# Fitting a minibinder to KorC

A tryptophan near the end of the bacterial transcriptional repressor KorC offers its broad ring to any partner docking there. Our starting design, a 91-residue minibinder, meets it with nonpolar side chains from its second and third helices. Every structure and binding effect here comes from computation, with nothing measured.

Target sequence: MIRPETLRPFAEDWQAPTVDEIKEVLELIRQRKGLSKPLSGVDVADLVGLPGERGSGKGTRTFRRWVSKTNPSPIAYGAWSILAHLAGFGAIWDADRD

Starting binder: SKELDEAKARVANSTGLSPRFLVLVDHLLSLISSIAGRIDAVEAEMKIEAGSKKFKKLQEEFYDLEDDYQRNVNQLAILLDIVEEAQAAQQ

A model of the two together, with the target as the first chain:
């Protein structure tokens, strides 16, 4: 379940998603794209503009930190809003207050 | 960077961008500016610490900050693509 607080505009009481909420959004993106396998860390990095392994080689490390079970780093609004849009939640930066 | 300048020009030349989207744009530009300032500070420190054992850690921080800078510029561009595509579809 994705909490309504994660789908708010940035300046309107937005809360960062949990690891489970990120994984749910990635599953929704997989379904909407018609893919048979889960998105890889490289796939996610490409979707949200992370420097790929070709840059400093650290783009997939950022993703792994967002979904770490032990010490997660919060996903930034910019990346999250792109994922939520791709998952079918629309332009959350303009969302009406829930 | 040229990519950042292009993104700024896209914002400046657009009409009809929602005020709430512009709040997000301002947030991203502020974050990018902050990261650029930290890059400058780390570069200055690298010059001071040339030859010391601290230099390698500073260099790693420099590249991490450059990645952070580039991802925020890329995300701004992607968000502009999404908004512009949505505006075109309303025609």
């Amino acid at each position: 379940m994705i909490r309504p607080e994660t789908l708010r505009p940035f300046a309107e009481d937005w809360q960062a998603p949990t690891v489970d909420e990120i994984k749910e959004v990635l599953e929704l993106i997989r379904q909407r794209k018609g893919l048979s396998k889960p998105l890889s860390g490289v796939d996610v990095a490409d979707l949200v503009g992370l420097p790929g392994e070709r840059g400093s080689g650290k783009g997939t490390r950022t993703f792994r930190r967002w979904v770490s079970k032990t010490n997660p780093s919060p996903i930034a609004y910019g990346a999250w809003s792109i994922l939520a849009h791709l998952a079918g939640f629309g332009a959350i930066w303009d969302a009406d207050r829930d | 960077s040229k990519e950042l300048d292009e993104a700024k020009a896209r914002v400046a030349n657009s009409t009809g961008l929602s005020p709430r989207f512009l709040v997000l744009v301002d947030h991203l530009l502020s974050l990018i500016s902050s990261i650029a300032g930290r890059i400058d500070a780390v570069e200055a420190e690298m010059k001071i610490e040339a030859g010391s054992k601290k230099f390698k850690k500073l260099q790693e921080e420099f590249y991490d900050l450059e990645d952070d800078y580039q991802r925020n510029v890329n995300q701004l561009a992607i968000l502009l693509d999404i908004v512009e595509e949505a505006q075109a579809a309303q025609q």

All replacements are in the binder. Each design is built on and compared with the best so far, called the working design.

1. What happens with His27 to Asp, Arg71 to Leu and Ile78 to Met? The originals touch KorC's Phe10, Leu50, and Val48 and Ile82, respectively. Result: The design underperforms badly in silico. Those contacts survive and others appear, though binder Asp64 trades KorC's Lys58 for Arg65. Placing a carboxylate against the Phe10 ring may be costly.

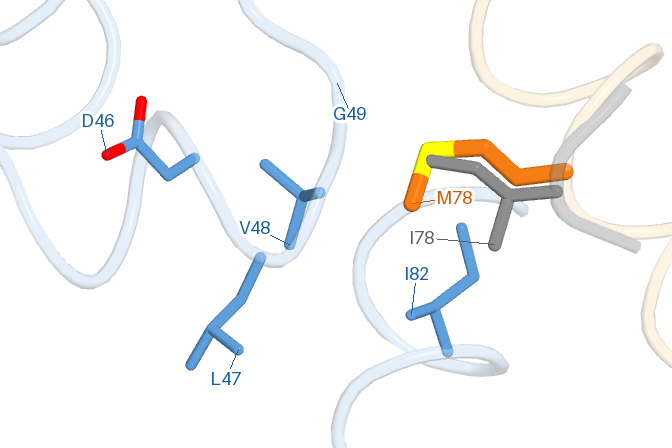
Ile78 to Met near KorC's Val48, Gly49 and Ile82, with the old side chain gray, the new one orange and target residues blue. In every panel, a dashed line is a polar contact in that particular model; only those that persist from model to model count as bonds in the text.

2. How about Glu60 to Arg, Arg71 to His and Asn74 to Gln? Glu60 has no steady partner, Arg71 touches KorC's Leu50, and Asn74 hydrogen-bonds to the target's Gly49 backbone. Result: Binding is predicted to weaken. Arg60 finds no partner and His71 keeps Leu50, while the longer Gln74 loses the hydrogen bond, a plausible cause.

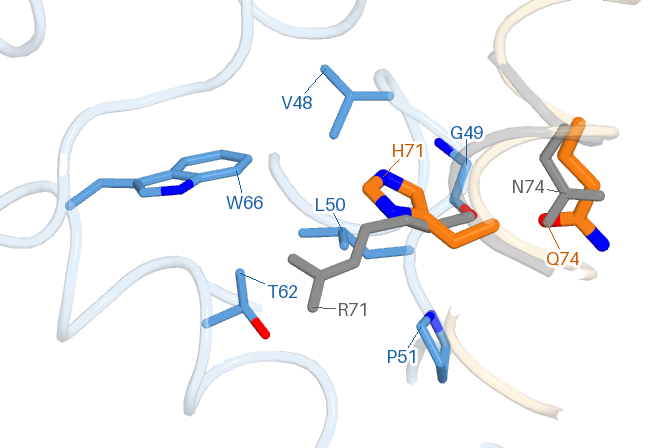
Arg71 to His and Asn74 to Gln near KorC's Gly49 and Leu50.

3. What follows from Arg20 to Lys, Asp64 to Asn and Gln75 to Asn? On KorC, Arg20 binds Glu12 and the Asp94 and Ala95 backbones, Asp64 pairs with Lys58 and Arg61, and Gln75 hydrogen-bonds to the Val48 and Ala79 backbones. Result: This combination outperforms in silico and becomes the working design. Lys20 retains Glu12 and Ala95, Asn64 hydrogen-bonds to Arg61, and Asn75 rests on KorC's Ile82. Polar bonds are lost overall, so the contacts leave the gain unexplained.

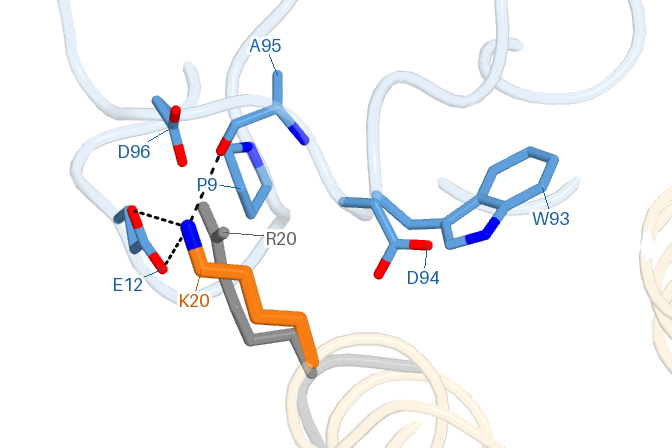
Arg20 to Lys near KorC's Glu12, Asp94 and Ala95.

4. What about Arg71 to Glu with Asn75 to Gln? Arg71 lies against KorC's Leu50 and Trp66, and Asn75 against its Ile82. Result: The pair is predicted to be harmless but no help, and is set aside. Glu71 touches the target's Leu50 and Pro51, and Gln75 recovers its backbone bonds. Position 71 apparently need not be positive.

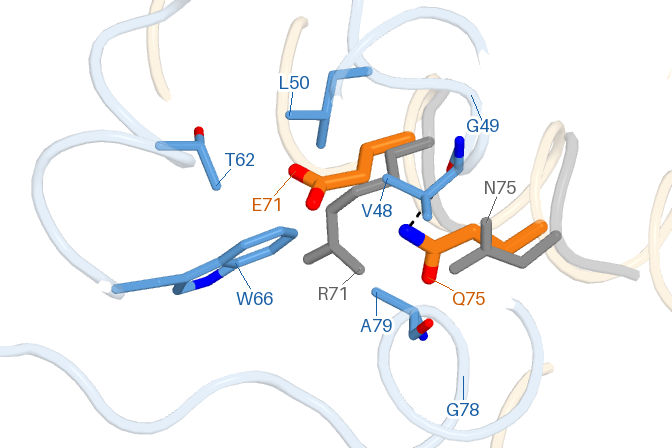
Arg71 to Glu and Asn75 to Gln near KorC's Val48, Leu50 and Ala79.

5. How do Lys20 to Thr and Val83 to Trp fare? Lys20 forms a salt bridge with KorC's Glu12, and Val83, on helix 3, touches its Trp93. Result: The design is predicted to bind far worse, with no reliable docking arrangement. Threonine cannot make that bridge, and a second tryptophan might crowd Trp93.

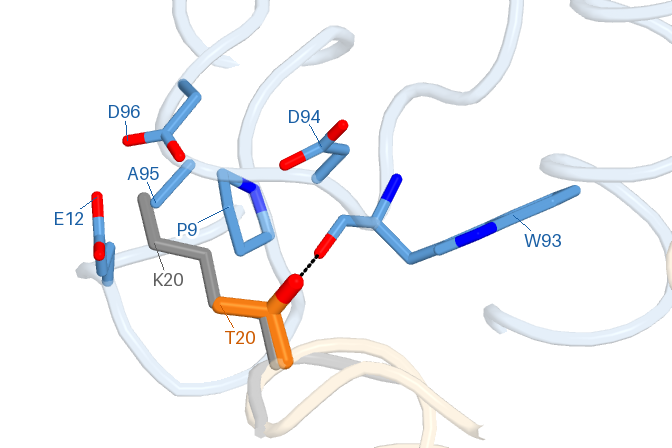
Lys20 to Thr near KorC's Glu12 and Asp94.

6. What comes of Asp67 to Asn and Leu79 to Val? Asp67 currently has no lasting contact, while Leu79 sits against KorC's Ile82 and Trp93. Result: These replacements are expected to reduce affinity sharply, and the binder's placement becomes uncertain. Valine is shorter and less suited to helices, so it may underfill this nonpolar patch.

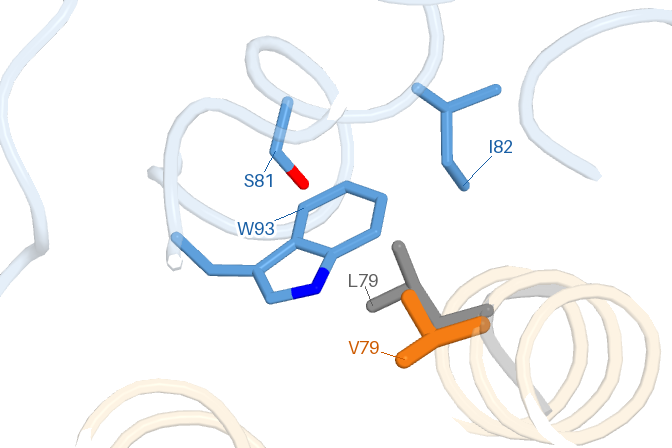
Leu79 to Val, overlaid on the working design's pose, near KorC's Ile82 and Trp93.

7. And Arg71 to Trp, Asn75 to Tyr and Leu79 to Ile? These helix 3 residues cover KorC's Leu50, Trp66, Ile82 and Trp93. Result: The trio is predicted to be very harmful. Trp71 adds the target's Pro51 and Tyr75 its Gly78, but Ile79 loses its Ile82. The rings may be too bulky, or position 79 may need leucine's shape.

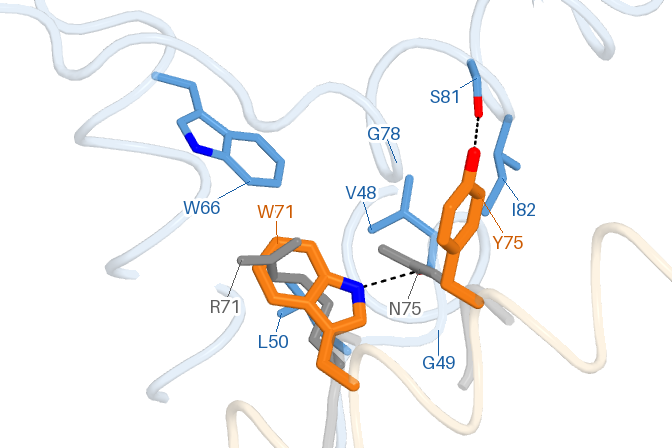
Arg71 to Trp and Asn75 to Tyr near KorC's Leu50, Trp66 and Gly78.

8. What do Leu28 to Phe and Asn74 to Ser do? Leu28, on helix 2, grazes KorC's Gly78, and Asn74 hydrogen-bonds to its Gly49 backbone. Result: Predicted binding weakens greatly. Phe28 settles against Gly78, but Ser74 loses the hydrogen bond, as glutamine did. Asparagine's reach may matter here, although phenylalanine could share the blame.

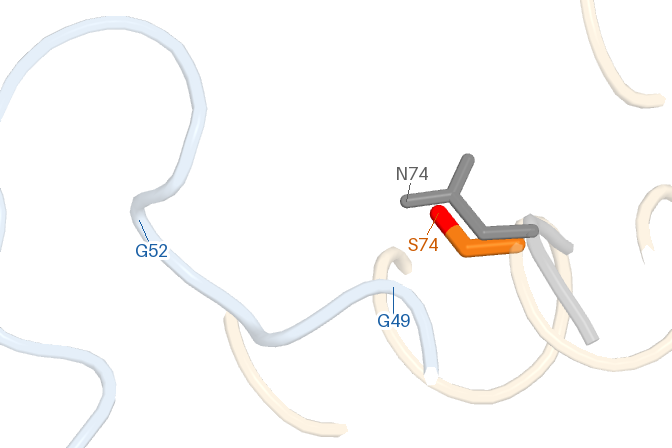
Asn74 to Ser near KorC's Gly49 and Gly52.

9. How does helix 2 take Leu24 to Val and His27 to Phe? Leu24 spans KorC's Tyr77 and Trp93, and His27 touches its Phe10. Result: The design underperforms by a wide margin in silico. Phe27 keeps Phe10, while Val24 reaches only Tyr77, suggesting poorer coverage of the aromatic surface.

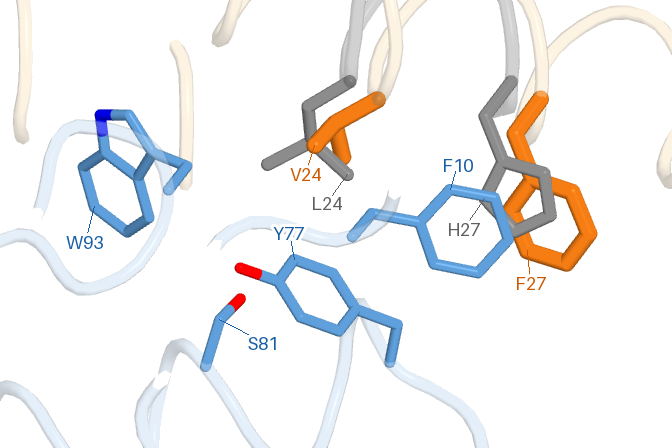
Leu24 to Val and His27 to Phe near KorC's Phe10, Tyr77 and Trp93.

10. What about Tyr63 to Gln with Ile82 to Gln? Tyr63 lacks a steady partner, and binder Ile82 nestles against KorC's His85 and Trp93. Result: Much worse binding is predicted, and no dependable pose emerges. A polar amide probably suits those ring faces less well than isoleucine's hydrocarbon.

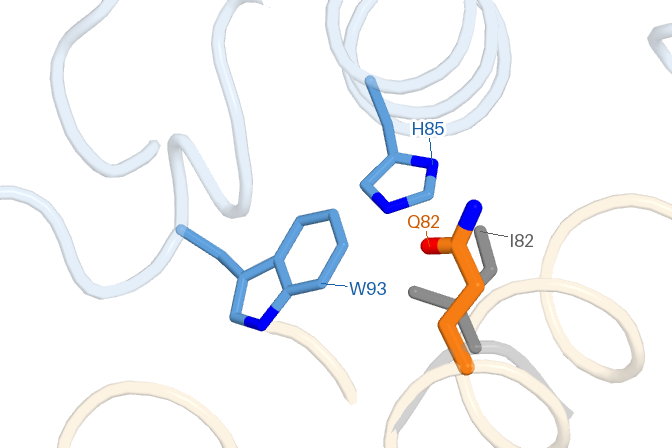
Ile82 to Gln, overlaid on the working design's pose, near KorC's His85 and Trp93.

11. What happens with Tyr63 to Trp and Asn64 to Asp? Tyr63 makes no consistent contact, and Asn64 hydrogen-bonds to KorC's Arg61. Result: The pair is expected to enhance affinity and becomes the working design. Trp63 lies against the target's Arg54, and Asp64 forms salt bridges with its Arg61 and Arg65. Aromatic rings and carboxylates both complement arginine, so either replacement could be responsible.

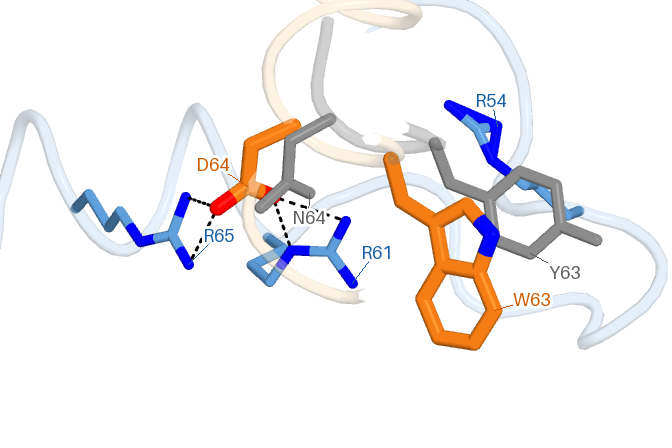
Tyr63 to Trp and Asn64 to Asp near KorC's Arg54, Arg61 and Arg65.

12. How do Glu66 to Ile and Arg71 to Ala compare? Glu66 now pairs with KorC's Arg54, and Arg71 touches its Gly49, Leu50 and Trp66. Result: Predicted binding is essentially unchanged, and the working design stays. Ile66 loses the salt bridge and Ala71 keeps only Leu50. Both originals may be dispensable, or new packing by binder Asn75 and Ile78 may compensate.

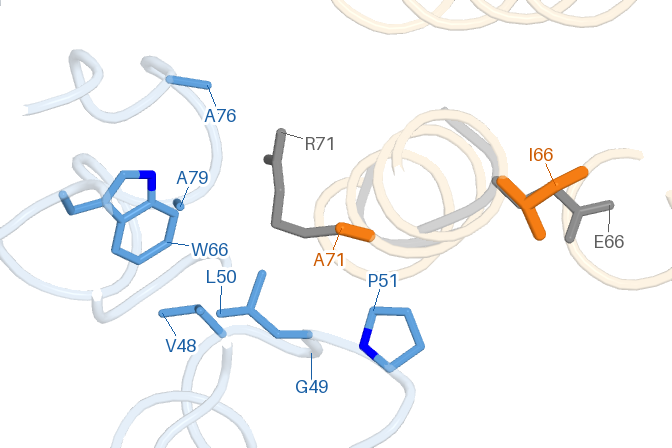
Glu66 to Ile and Arg71 to Ala, shown with KorC's Gly49, Leu50 and Trp66.

13. What follows from His27 to Thr and Ile82 to Thr? His27 meets KorC's Phe10, and binder Ile82 its His85 and Trp93. Result: The replacements are predicted to be severely harmful, leaving the docking in doubt. Small, polar threonine probably covers these rings poorly.

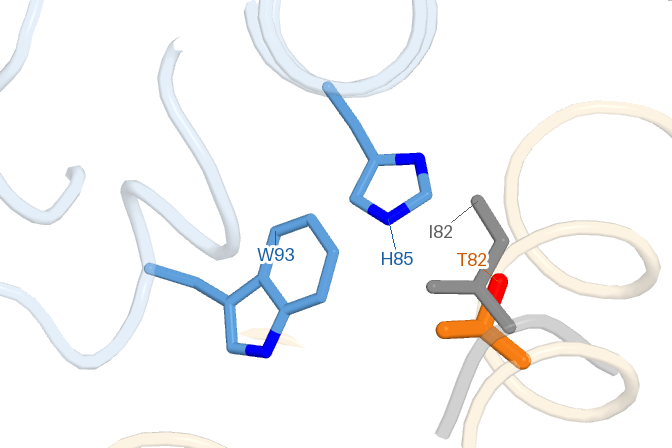
Ile82 to Thr, overlaid on the working design's pose, near KorC's His85 and Trp93.

14. And Lys20 to Pro with Leu24 to Val? Lys20 engages KorC's Glu12, Asp94 and Ala95, while Leu24 touches its Tyr77 and Trp93. Result: The design is predicted to bind much worse. Val24 keeps both partners this time, but Pro20 merely brushes Trp93. Losing lysine's polar bonds is a likely cost, though valine appears in an earlier large drop too.

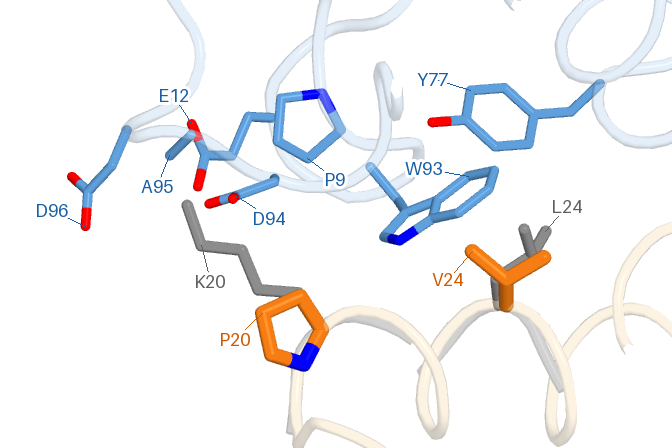
Lys20 to Pro and Leu24 to Val near KorC's Glu12, Tyr77 and Trp93.

15. What comes of Leu24 to Arg, Leu79 to Ala and Val83 to Trp? Each original touches KorC's Trp93. Result: A steep fall in affinity is expected, with no trustworthy model of the complex. Introducing a charge, a gap and extra bulk together probably disrupts this nonpolar cluster.

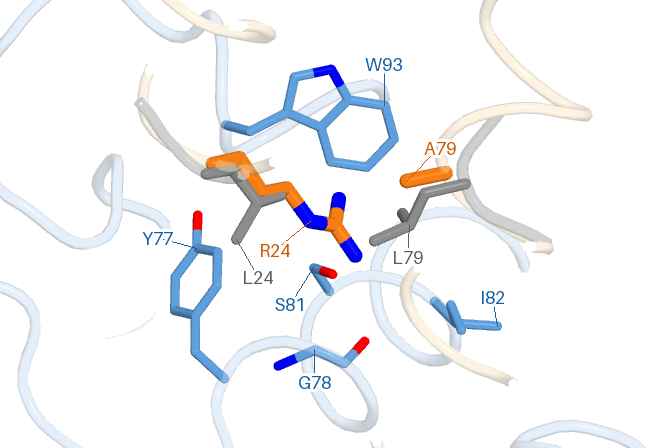
Leu24 to Arg and Leu79 to Ala, overlaid on the working design's pose, near KorC's Tyr77, Ile82 and Trp93.

16. How about Arg71 to Glu with Asn75 to His? Arg71 touches KorC's Gly49, Leu50 and Trp66, and Asn75 now hydrogen-bonds to its Val48 and Ala79 backbones. Result: The design underperforms in silico. Glu71 contacts Leu50 and Pro51, while His75 packs more widely but loses the Ala79 bond. Glu71 was tolerated alongside Gln75, which points tentatively to histidine.

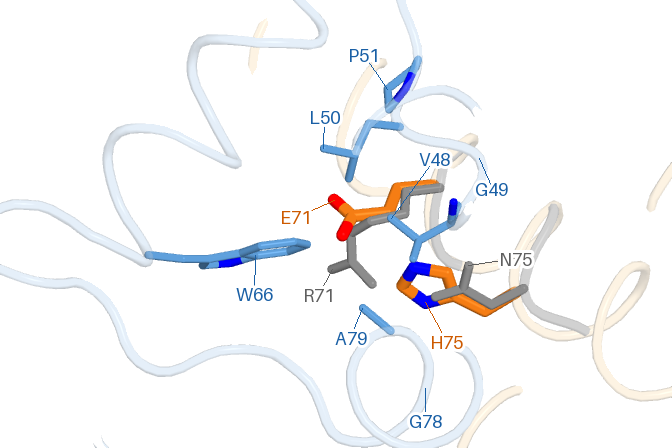
Arg71 to Glu and Asn75 to His near KorC's Val48, Leu50 and Ala79.

Design 11 is the overall best. It differs from the start by Arg20 to Lys, Tyr63 to Trp and Gln75 to Asn, and is predicted to bind far better, with a confidently modelled interface.

Final binder: SKELDEAKARVANSTGLSPKFLVLVDHLLSLISSIAGRIDAVEAEMKIEAGSKKFKKLQEEFWDLEDDYQRNVNNLAILLDIVEEAQAAQQ

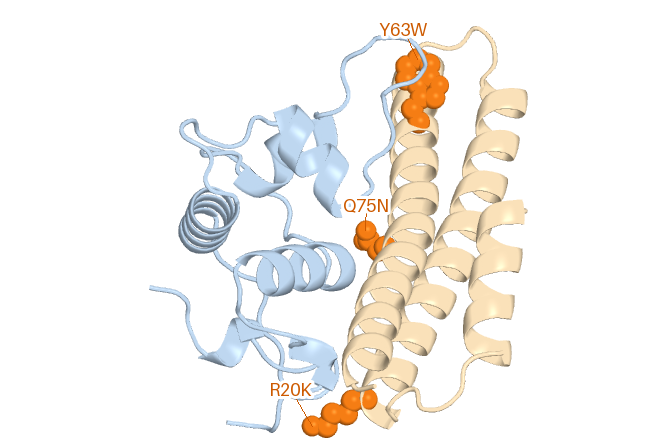
The final complex, with KorC pale blue, the binder pale orange and side chains that differ from the start as orange spheres.

So what does KorC want? Replacements always came in groups, so preferences at single positions remain inferences. The predictions favor a nonpolar cluster of binder Phe21, Leu24, Leu79, Ile82 and Val83 around the target's Trp93, with His27 against its Phe10. They also favor a positive side chain at binder position 20 for KorC's Glu12, and Trp63 with Asp64 facing its arginines. Along the target's exposed backbone, asparagine suits binder position 74, and either asparagine or glutamine suits 75. Positions 66 and 71 look more forgiving.

The predictions argue against shrinking the cluster's side chains, making them polar or putting tryptophan at 83. They also disfavor rings at 75 and replacements that give up the salt bridge at 20 or the backbone hydrogen bond at 74.